Designing an antibody against a HicB family antitoxin

The starting design is an antibody Fv modelled against a Bacteroidota HicB family antitoxin, part of a type II toxin-antitoxin system. All binding judgments here, like the structures behind them, come from computation rather than experiment.

Target: MKLTMIVSEGANGFFIGKIQEIPAVLTQGRSIEEAQENLQDALELYLEDMREENATDNAVWKKDLTLA

Starting design: VH: EVQLQQSGVELVRAGSSVKMSCKASGYTFTRHYINWVKQRPGQGLEWIGYNNPGNGDTTYNEKFKGKTTLTVDKSSNTAYMQLRSLTSEDSAVYFCARSFISVSPGLFDYWGQGTTLTVSS VL: DIQMTQIPSSLSASLGDRVSISCRASQDISEILNWYQQKPDGTIKLLIYFTDNLESGVPSRFSGSGSGTDYSLTISNLEQEDIATYFCQQGLEEPYTFGGGTKLEIK

Predicted starting complex, target first:
């Protein structure tokens, strides 16, 4: 499974990075490279937050799935 | 579930100070900003500023510098806003709201229920 | 500071109607425009983020559009629960700023 990083030029002179498949993940950077790095960090934090926010106490089975 | 629970109604005299709280639950407190927003009767919403609970840094809307002090207590997952030298112009409902930390744009995905402040003479 | 102008300030419509609320920014905000709903009890929730993305749990009769400086929120098939005040907000740069709000009433 792939996620798509999109970087575009923003009105404020910064570059705007977003994850196409996960629209809530959006960041800014002063260069394309900075936006890409910030976007990877933001994605990682977002996914970790989702793991915590969606955790359940009544599961009968759980397993971590690692995607290549 | 993410929740922001704010302290109760405040009735205070002009010239004094007040400190209100916003207790977070359901997420890692240090990974999101806590923003504060003012709503006066018959007026819109004004962004006051935020804390970064991870490092304690604070950013203020220039309009509210000198009026407000934003703090956090990581051990209790609680953010605080202190208002000083209160006047009738400070009578409002104050909300706390969560936003994504770091360089993410301002997006307030969860809101507290609001704290009503009434300043009397 | 980026000024946000919201029109109309109030709106009265019938159940089942389709309505639109306009939000204009004083400068290009690169589609970083959010919509919030404030119910009559004063509680606020996120409806739409980054112009056209529905927050989880928001009914599909809500939609957003726009670019540059001009944005809109559309509510189709109005229901009683849609009685609220709606605010737009730019998230591009600090200080984050809100539109003046649109109070929606069902007649």
């Amino acid at each position: 499974m792939k996620l798509t990083m999109i970087v575009s030029e923003g009105a404020n002179g910064f570059f705007i990075g977003k994850i196409q498949e996960i629209p809530a993940v959006l960041t800014q950077g002063r260069s394309i490279e900075e936006a890409q790095e910030n976007l990877q960090d933001a994605l990682e934090l977002y996914l970790e937050d989702m793991r915590e926010e969606n955790a359940t106490d009544n599961a009968v089975w759980k397993k971590d799935l690692t995607l290549a | 579930e993410v929740q922001l629970q704010q302290s109760g109604v405040e009735l205070v005299r002009a010239g004094s100070s007040v400190k209100m709280s916003c207790k977070a639950s359901g997420y890692t407190f240090t990974r999101h900003y806590i923003n504060w927003v003012k709503q006066r009767p018959g007026q819109g919403l004004e962004w006051i500023g935020y804390n970064n609970p991870g490092n304690g840094d604070t950013t203020y809307n220039e309009k509210f510098k000198g009026k407000t002090t934003l703090t956090v207590d990581k051990s209790s997952n609680t953010a605080y806003m202190q208002l000083r030298s209160l006047t009738s112009e400070d009578s409002a409902v104050y909300f706390c709201a969560r936003s994504f930390i770091s360089v993410s744009p301002g997006l307030f995905d969860y809101w507290g229920q609001g704290t009503t402040l009434t300043v009397s003479s | 500071d980026i000024q946000m102008t919201q029109i109309p300030s109030s709106l009265s419509a019938s159940l089942g109607d389709r309505v639109s609320i306009s939000c204009r920014a004083s400068q290009d905000i690169s589609e970083i425009l959010n919509w919030y709903q404030q119910k009559p009890d004063g509680t606020i929730k996120l409806l739409i983020y980054f112009t056209d993305n529905l927050e989880s749990g928001v009914p599909s009769r809500f939609s957003g559009s726009g670019s540059g400086t001009d944005y809109s929120l559309t509510i189709s098939n109005l229901e009683q629960e849609d009685i609220a005040t709606y605010f737009c907000q730019q998230g591009l740069e600090e200080p984050y700023t809100f539109g003046g709000g649109t109070k929606l009433e069902i007649k």

Residues are numbered sequentially along each chain. The heavy chain faces a helical stretch of the target: heavy-chain Phe100 lies against target Leu45 and Tyr46, while heavy-chain Thr28, Arg31, His32 and Arg98 make polar contacts among target Asp49, Glu52 and Glu53. The light chain covers loops and strands, meeting target Pro23, Ala24 and Leu26 in one patch and target Ala11, Asn12 and Gln28 in another. Each step edits the baseline, meaning the best design so far, and is compared with it.

Step 1. What happens with leucine in place of heavy-chain Ile101 and threonine in place of light-chain Tyr49? Result: The design ranks far lower, and the baseline stays. In the baseline, Ile101 in CDR-H3 has no lasting contact, while the framework residue Tyr49 rests on target Pro23 and Ala24. The edited antibody cannot be placed reliably on the target. Losing a ring that suits proline's flat surface is a plausible cause, but neither edit is tested alone.

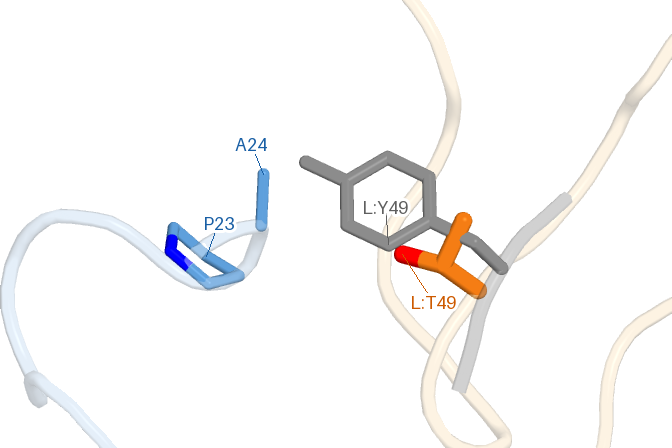
Threonine in place of light-chain Tyr49 near target Pro23 and Ala24, with the old side chain gray, the new one orange and target residues blue. Here and below, any dashes link polar atoms that lie close in one sampled model; a bond that most other predictions lack is treated as absent in the text.

Step 2. How does the design fare with asparagine in place of heavy-chain Arg31 and glycine in place of heavy-chain Pro105? Result: It is far more likely to bind, by the model, and becomes the baseline. In CDR-H1, Arg31's salt bridge to target Asp49 and contact with target Glu48 give way to a hydrogen bond from Asn31 to that aspartate. Position 105 in CDR-H3 has no steady contact either way, yet heavy-chain Ser102 and Ser104 now reach target Ala42 and Thr27. Glycine may free the loop to settle closer, though the edits' effects cannot be separated.

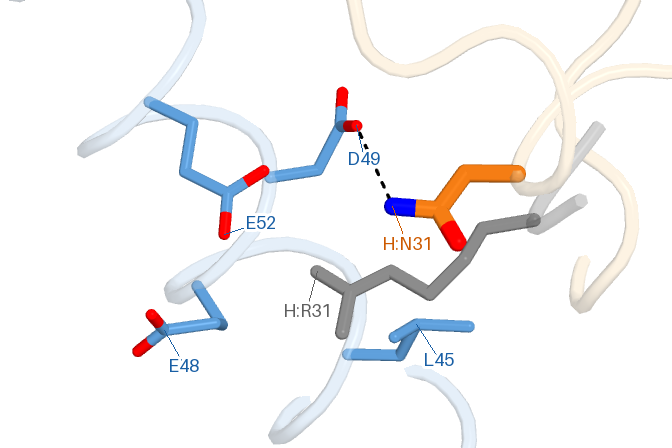
Asparagine in place of heavy-chain Arg31, with target Leu45, Glu48, Asp49 and Glu52.

Step 3. What about heavy-chain lysine in place of Asn31, tyrosine in place of Phe100 and arginine in place of Ser102? Result: Together they are predicted to diminish binding greatly and are dropped. Lys31 pairs with target Glu52 instead of bonding to Asp49. Tyr100 loses target Leu45, and Arg102 leaves target Ala42 for Leu45 and a salt bridge with Asp41. Elsewhere, heavy-chain Val103 loses target Val25, and light-chain Leu92 loses target Asn12. The new charge pairs apparently cannot offset the disturbed packing.

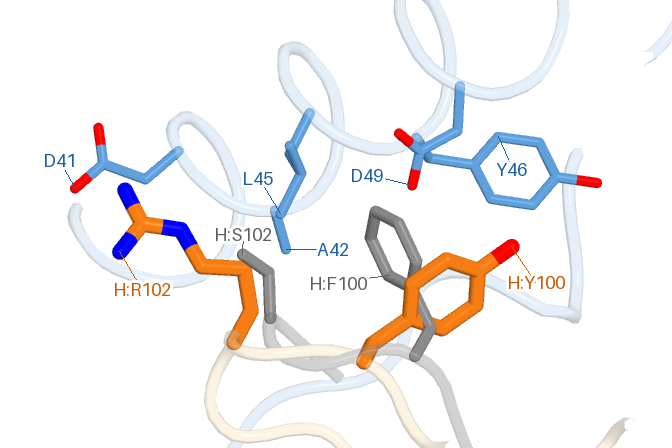
Heavy-chain tyrosine in place of Phe100 and arginine in place of Ser102, with target Asp41, Ala42, Leu45, Tyr46 and Asp49.

Step 4. What follows from alanine in place of heavy-chain Ser102 and tyrosine in place of light-chain Glu93? Result: The design ranks higher, and both edits carry forward. Ala102 keeps serine's contact with target Ala42, a fitting partner for a methyl group. In CDR-L3, Glu93 only grazes target Asn12, whereas Tyr93 lies against it and hydrogen-bonds to the target Ala11 backbone. Target Gln28 gains contact with heavy-chain Ser104 but loses its hydrogen bond with light-chain Leu92. Either edit could account for the gain.

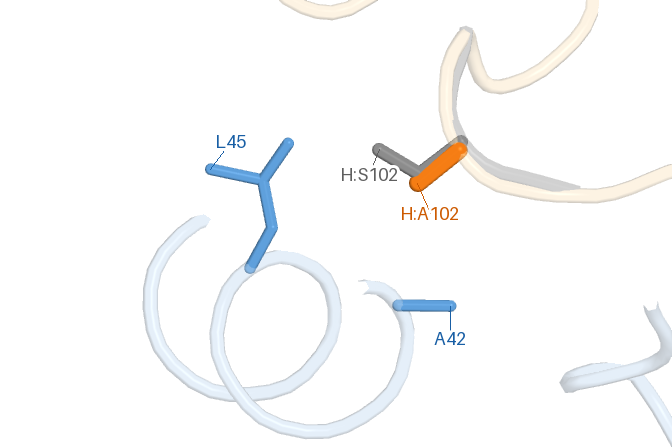
Alanine in place of heavy-chain Ser102, with target Ala42 and Leu45.

Step 5. What if the light chain takes glutamate in place of Tyr49 and proline in place of Leu92? Result: It is far less likely to bind, by the model, so neither edit stays. Tyr49 covers target Pro23 and Ala24 in the baseline, and Leu92 in CDR-L3 covers target Ala11 and Asn12. The variant yields no dependable structure of the complex. A charge may suit the first, nonpolar patch poorly, and proline may distort CDR-L3.

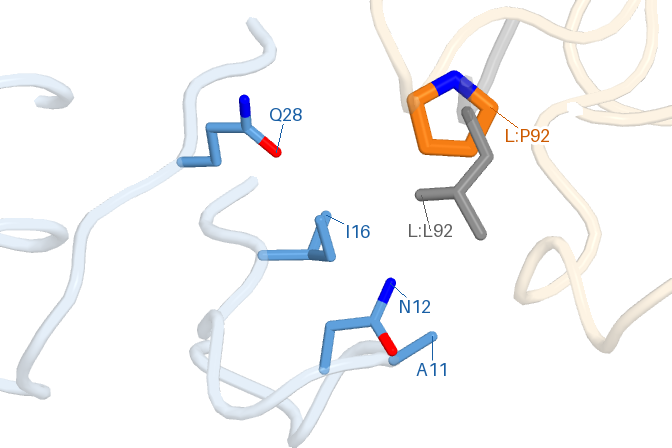
Proline in place of light-chain Leu92, with target Ala11, Asn12, Ile16 and Gln28.

Step 6. What comes of glutamine in place of heavy-chain Ser104, with light-chain phenylalanine in place of Tyr49 and threonine in place of Leu92? Result: This ranks far lower and is set aside. Gln104 keeps the backbone hydrogen bond to target Leu26 but loses target Thr27 and Gln28. Phe49 preserves tyrosine's contacts. Thr92 leaves target Ala11 and Asn12 and merely brushes Gln28. Light-chain Ser30 gains target Ile16, and light-chain Tyr93 trades packing against target Asn12 for a hydrogen bond. The contacts point toward positions 104 and 92, without isolating either.

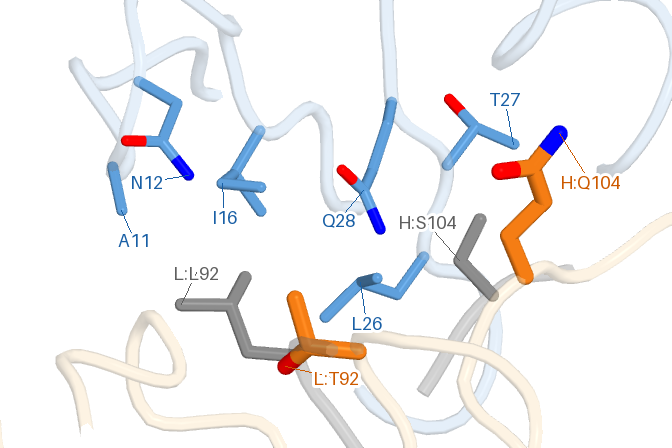
Glutamine in place of heavy-chain Ser104 and threonine in place of light-chain Leu92, with target Ala11, Asn12 and Leu26 through Gln28.

Step 7. How about valine in place of heavy-chain Leu107 and histidine in place of light-chain Tyr49? Result: The pair is predicted to diminish binding sharply, and the baseline holds. Val107 in CDR-H3 loses leucine's faint touch on target Ala24, while His49 keeps that alanine but loses target Pro23. Heavy-chain Ala102 gains target Leu45, but light-chain Asp28 and Leu92 lose target Ala11 and Asn12 respectively, suggesting that the light chain shifts.

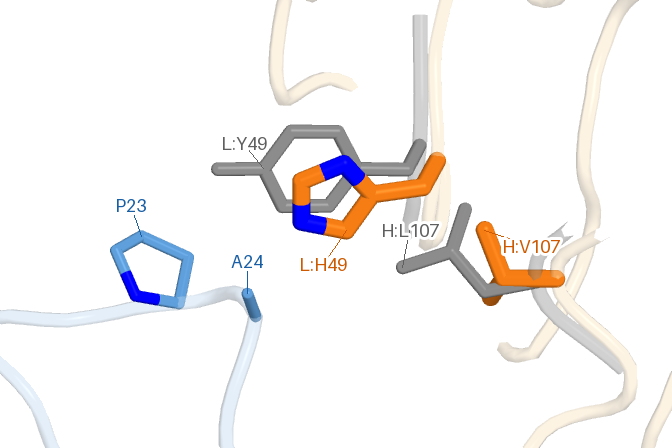
Histidine in place of light-chain Tyr49 and valine in place of heavy-chain Leu107, with target Pro23 and Ala24.

Step 8. What if the heavy chain carries valine in place of Thr28 and phenylalanine in place of Arg98? Result: The design ranks far lower and is discarded. Thr28 in CDR-H1 only skims target Asp49 and Glu52 in the baseline, while Arg98 in CDR-H3 forms a salt bridge with target Glu53. Neither nonpolar replacement holds a contact. Heavy-chain Tyr110 picks up a hydrogen bond to that same Glu53, seemingly a poor substitute for the charge pair.

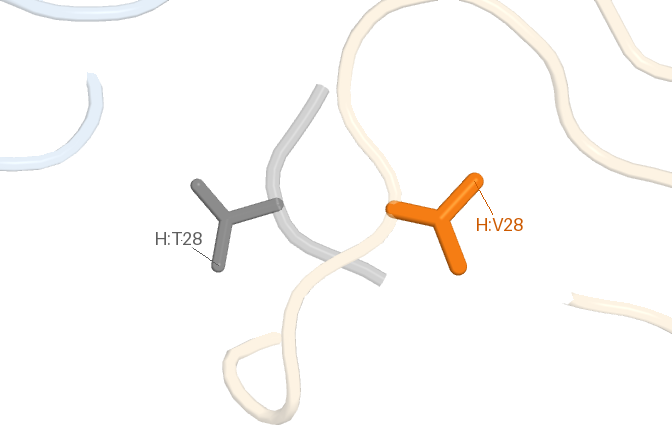
Valine in place of heavy-chain Thr28, with the old binder laid onto the new pose and no target residue near enough to draw.

Step 9. What happens with asparagine in place of heavy-chain Ser104 and arginine in place of light-chain Tyr49? Result: By the model, this antibody is far less likely to bind, and the baseline stands. Ser104 ordinarily runs along target Leu26 through Gln28, and Tyr49 sits over target Pro23 and Ala24. The variant's placement is too uncertain to give new contacts, so crowding beside the strand and an ill-suited charge are only possibilities.

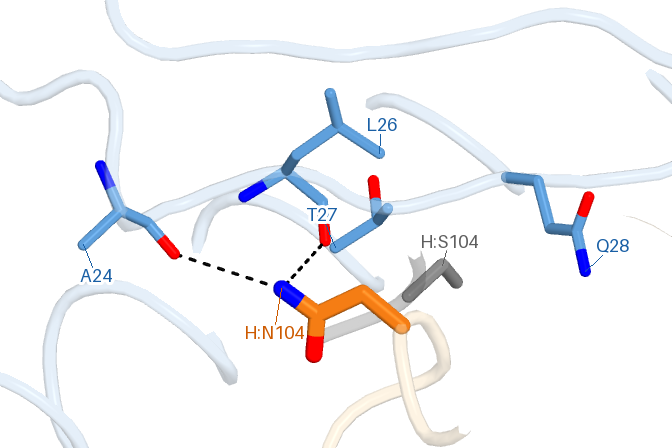
Asparagine in place of heavy-chain Ser104, with target Ala24, Leu26, Thr27 and Gln28.

Step 10. What about heavy-chain histidine in place of both Asn31 and Phe100, plus isoleucine in place of heavy-chain Val103? Result: These edits are predicted to boost binding and enter the baseline. His31 keeps the hydrogen bond to target Asp49 and adds packing against it and target Leu45. His100 retains target Leu45 and Tyr46 and now hydrogen-bonds to Asp49. Ile103 in CDR-H3 extends valine's contact with target Val25 to Ala24 and Tyr46. Heavy-chain Tyr27 gains target Glu53, though heavy-chain His32 loses its bond to target Asp49, and heavy-chain Ser104 shifts its packing from target Gln28 to Leu26. Histidine's polar ring plausibly suits this mixed hydrophobic and acidic surface, but the credit belongs to the set.

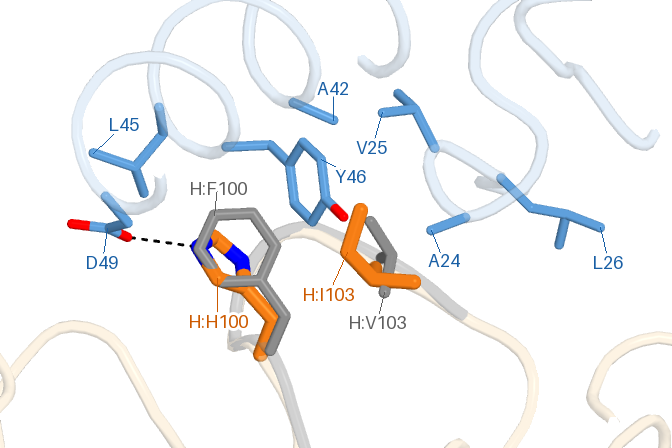
Heavy-chain histidine in place of Phe100 and isoleucine in place of Val103, with target Ala24, Val25, Leu45, Tyr46 and Asp49.

Step 11. How does the light chain fare with glutamate in place of Asp28 and threonine in place of Ile32? Result: The design ranks far lower, so both CDR-L1 edits are dropped. Glu28 loses aspartate's contact with target Ala11. Thr32 still meets target Leu26, although it offers less nonpolar surface. Light-chain Leu92 and Tyr93 both stop packing against target Asn12, hinting at a looser fit around that loop.

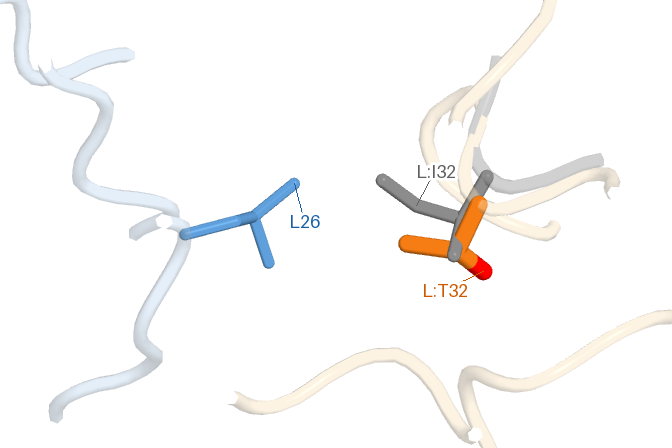
Threonine in place of light-chain Ile32, with target Leu26.

Step 12. What follows from heavy-chain glutamate in place of Thr28 and asparagine in place of Arg98, with leucine in place of light-chain Tyr49? Result: The combination is predicted to diminish binding greatly and is not kept. Glu28 replaces a hydrogen bond to target Glu52 with a nearby like charge, which is probably repulsive. Asn98 gives up the salt bridge to target Glu53, and Leu49 reaches target Ala24 but no longer Pro23.

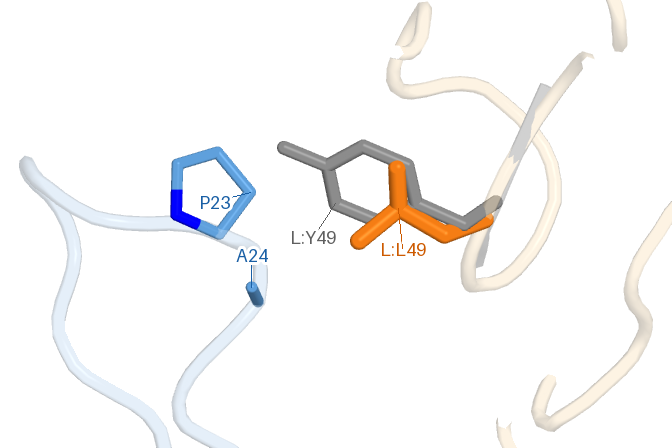
Leucine in place of light-chain Tyr49, with target Pro23 and Ala24.

Step 13. What comes of heavy-chain tryptophan in place of His100 and methionine in place of Ile103, with tryptophan in place of light-chain Tyr49? Result: The model finds the design far less likely to bind, and the baseline remains. The outgoing residues span target Pro23 through Val25 as well as Leu45, Tyr46 and Asp49. No trustworthy arrangement emerges for their replacements. The larger rings may overfill the interface, but there are no new contacts to confirm this.

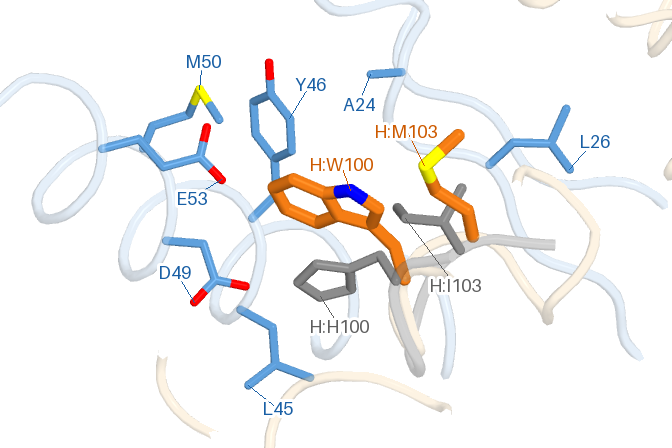
Heavy-chain tryptophan in place of His100 and methionine in place of Ile103, with target Ala24, Leu26, Leu45, Tyr46 and Asp49.

Step 14. What if the light chain has isoleucine in place of Asp28, glycine in place of Leu92 and threonine in place of Tyr93? Result: It ranks lower, leaving the baseline unchanged. Ile28 scarcely reaches target Ala11, Gly92 only grazes target Gln28, and Thr93 has no stable contact. Heavy-chain His100 and Ser104 add packing against target Asp49 and Gln28, apparently too little to replace the former hold on target Ala11 and Asn12.

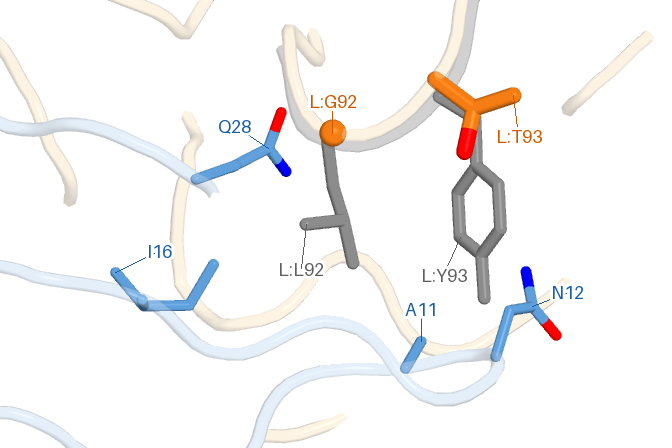
Light-chain glycine in place of Leu92 and threonine in place of Tyr93, with target Ala11, Asn12, Ile16 and Gln28.

Step 15. How about light-chain threonine in place of Ser30, aspartate in place of Asn53 and valine in place of Leu92? Result: They are predicted to diminish binding sharply, and none carries forward. Thr30 in CDR-L1 leans on target Gly10 and Ala11 but lacks serine's hydrogen bond to the target backbone. Asp53 in CDR-L2 still meets target Pro23, now bringing a charge. Val92 withdraws from target Ala11 and Asn12. Light-chain Tyr93 exchanges its packing and its bond to the target Ala11 backbone for a hydrogen bond to target Asn12. Similar side chains seem able to disrupt this fit.

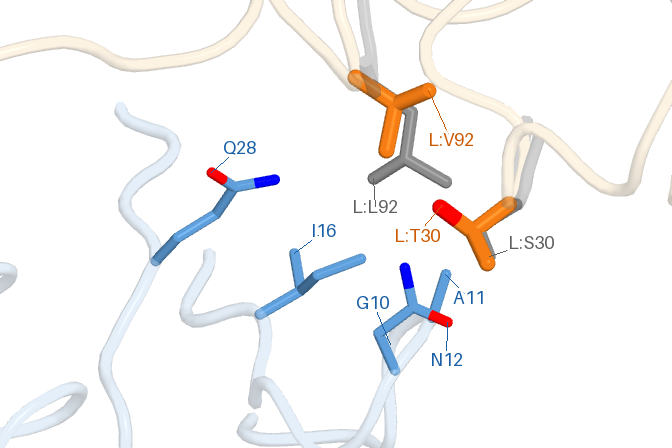
Light-chain threonine in place of Ser30 and valine in place of Leu92, with target Gly10, Ala11, Asn12, Ile16 and Gln28.

Step 16. What happens with leucine in place of heavy-chain Arg98, plus light-chain histidine in place of Tyr49 and valine in place of Tyr93? Result: The design ranks far lower and is set aside. Leu98 loses the salt bridge to target Glu53, while Val93 loses the bond to target Ala11 and hardly reaches Asn12. Here His49 keeps target Pro23 and Ala24 and hydrogen-bonds to the latter's backbone. Heavy-chain His32 and His100 and light-chain Phe50 also gain contacts, so the losses at positions 98 and 93 look the likelier cause.

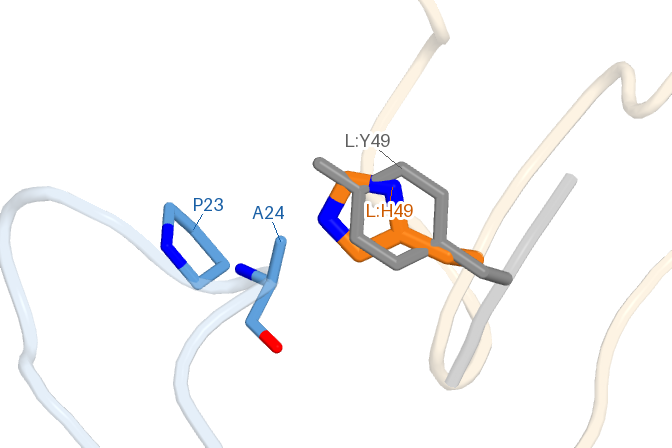
Histidine in place of light-chain Tyr49, with target Pro23 and Ala24.

The best design is the baseline from step 10, which ranks far higher than the start and has a confidently predicted interface. It carries heavy-chain His31, His100, Ala102, Ile103 and Gly105, and light-chain Tyr93.

Final design: VH: EVQLQQSGVELVRAGSSVKMSCKASGYTFTHHYINWVKQRPGQGLEWIGYNNPGNGDTTYNEKFKGKTTLTVDKSSNTAYMQLRSLTSEDSAVYFCARSHIAISGGLFDYWGQGTTLTVSS VL: DIQMTQIPSSLSASLGDRVSISCRASQDISEILNWYQQKPDGTIKLLIYFTDNLESGVPSRFSGSGSGTDYSLTISNLEQEDIATYFCQQGLYEPYTFGGGTKLEIK

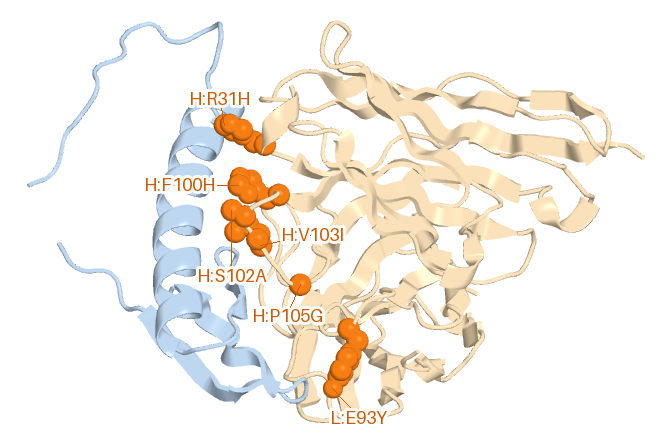
The whole final complex, with the target pale blue, the binder pale orange and side chains that differ from the start as orange spheres.

Because every step combines edits, the preferences at single positions are inferences. Along the target's helical face, the predictions favor modest polar rings at heavy-chain 31 and 100 for target Leu45 and Asp49, a positive heavy-chain Arg98 for target Glu53, and a neutral hydrogen-bonding heavy-chain Thr28 for target Glu52. Further along CDR-H3, they favor a small Ala102 by target Ala42, a branched nonpolar Ile103 by target Val25 and Tyr46, a compact Ser104 along the target strand, and a flexible Gly105.

On the light chain, the predictions favor keeping aromatic Tyr49 over target Pro23 and Ala24, and nonpolar Ile32 against target Leu26. Around target Ala11 and Asn12, they favor short, polar light-chain Asp28 and Ser30 together with the larger light-chain Leu92 and Tyr93. They weigh against replacing light-chain Tyr49, removing the charge at heavy-chain 98, putting an acid beside target Glu52, adding much bulk to CDR-H3, or giving up packing against target Asn12.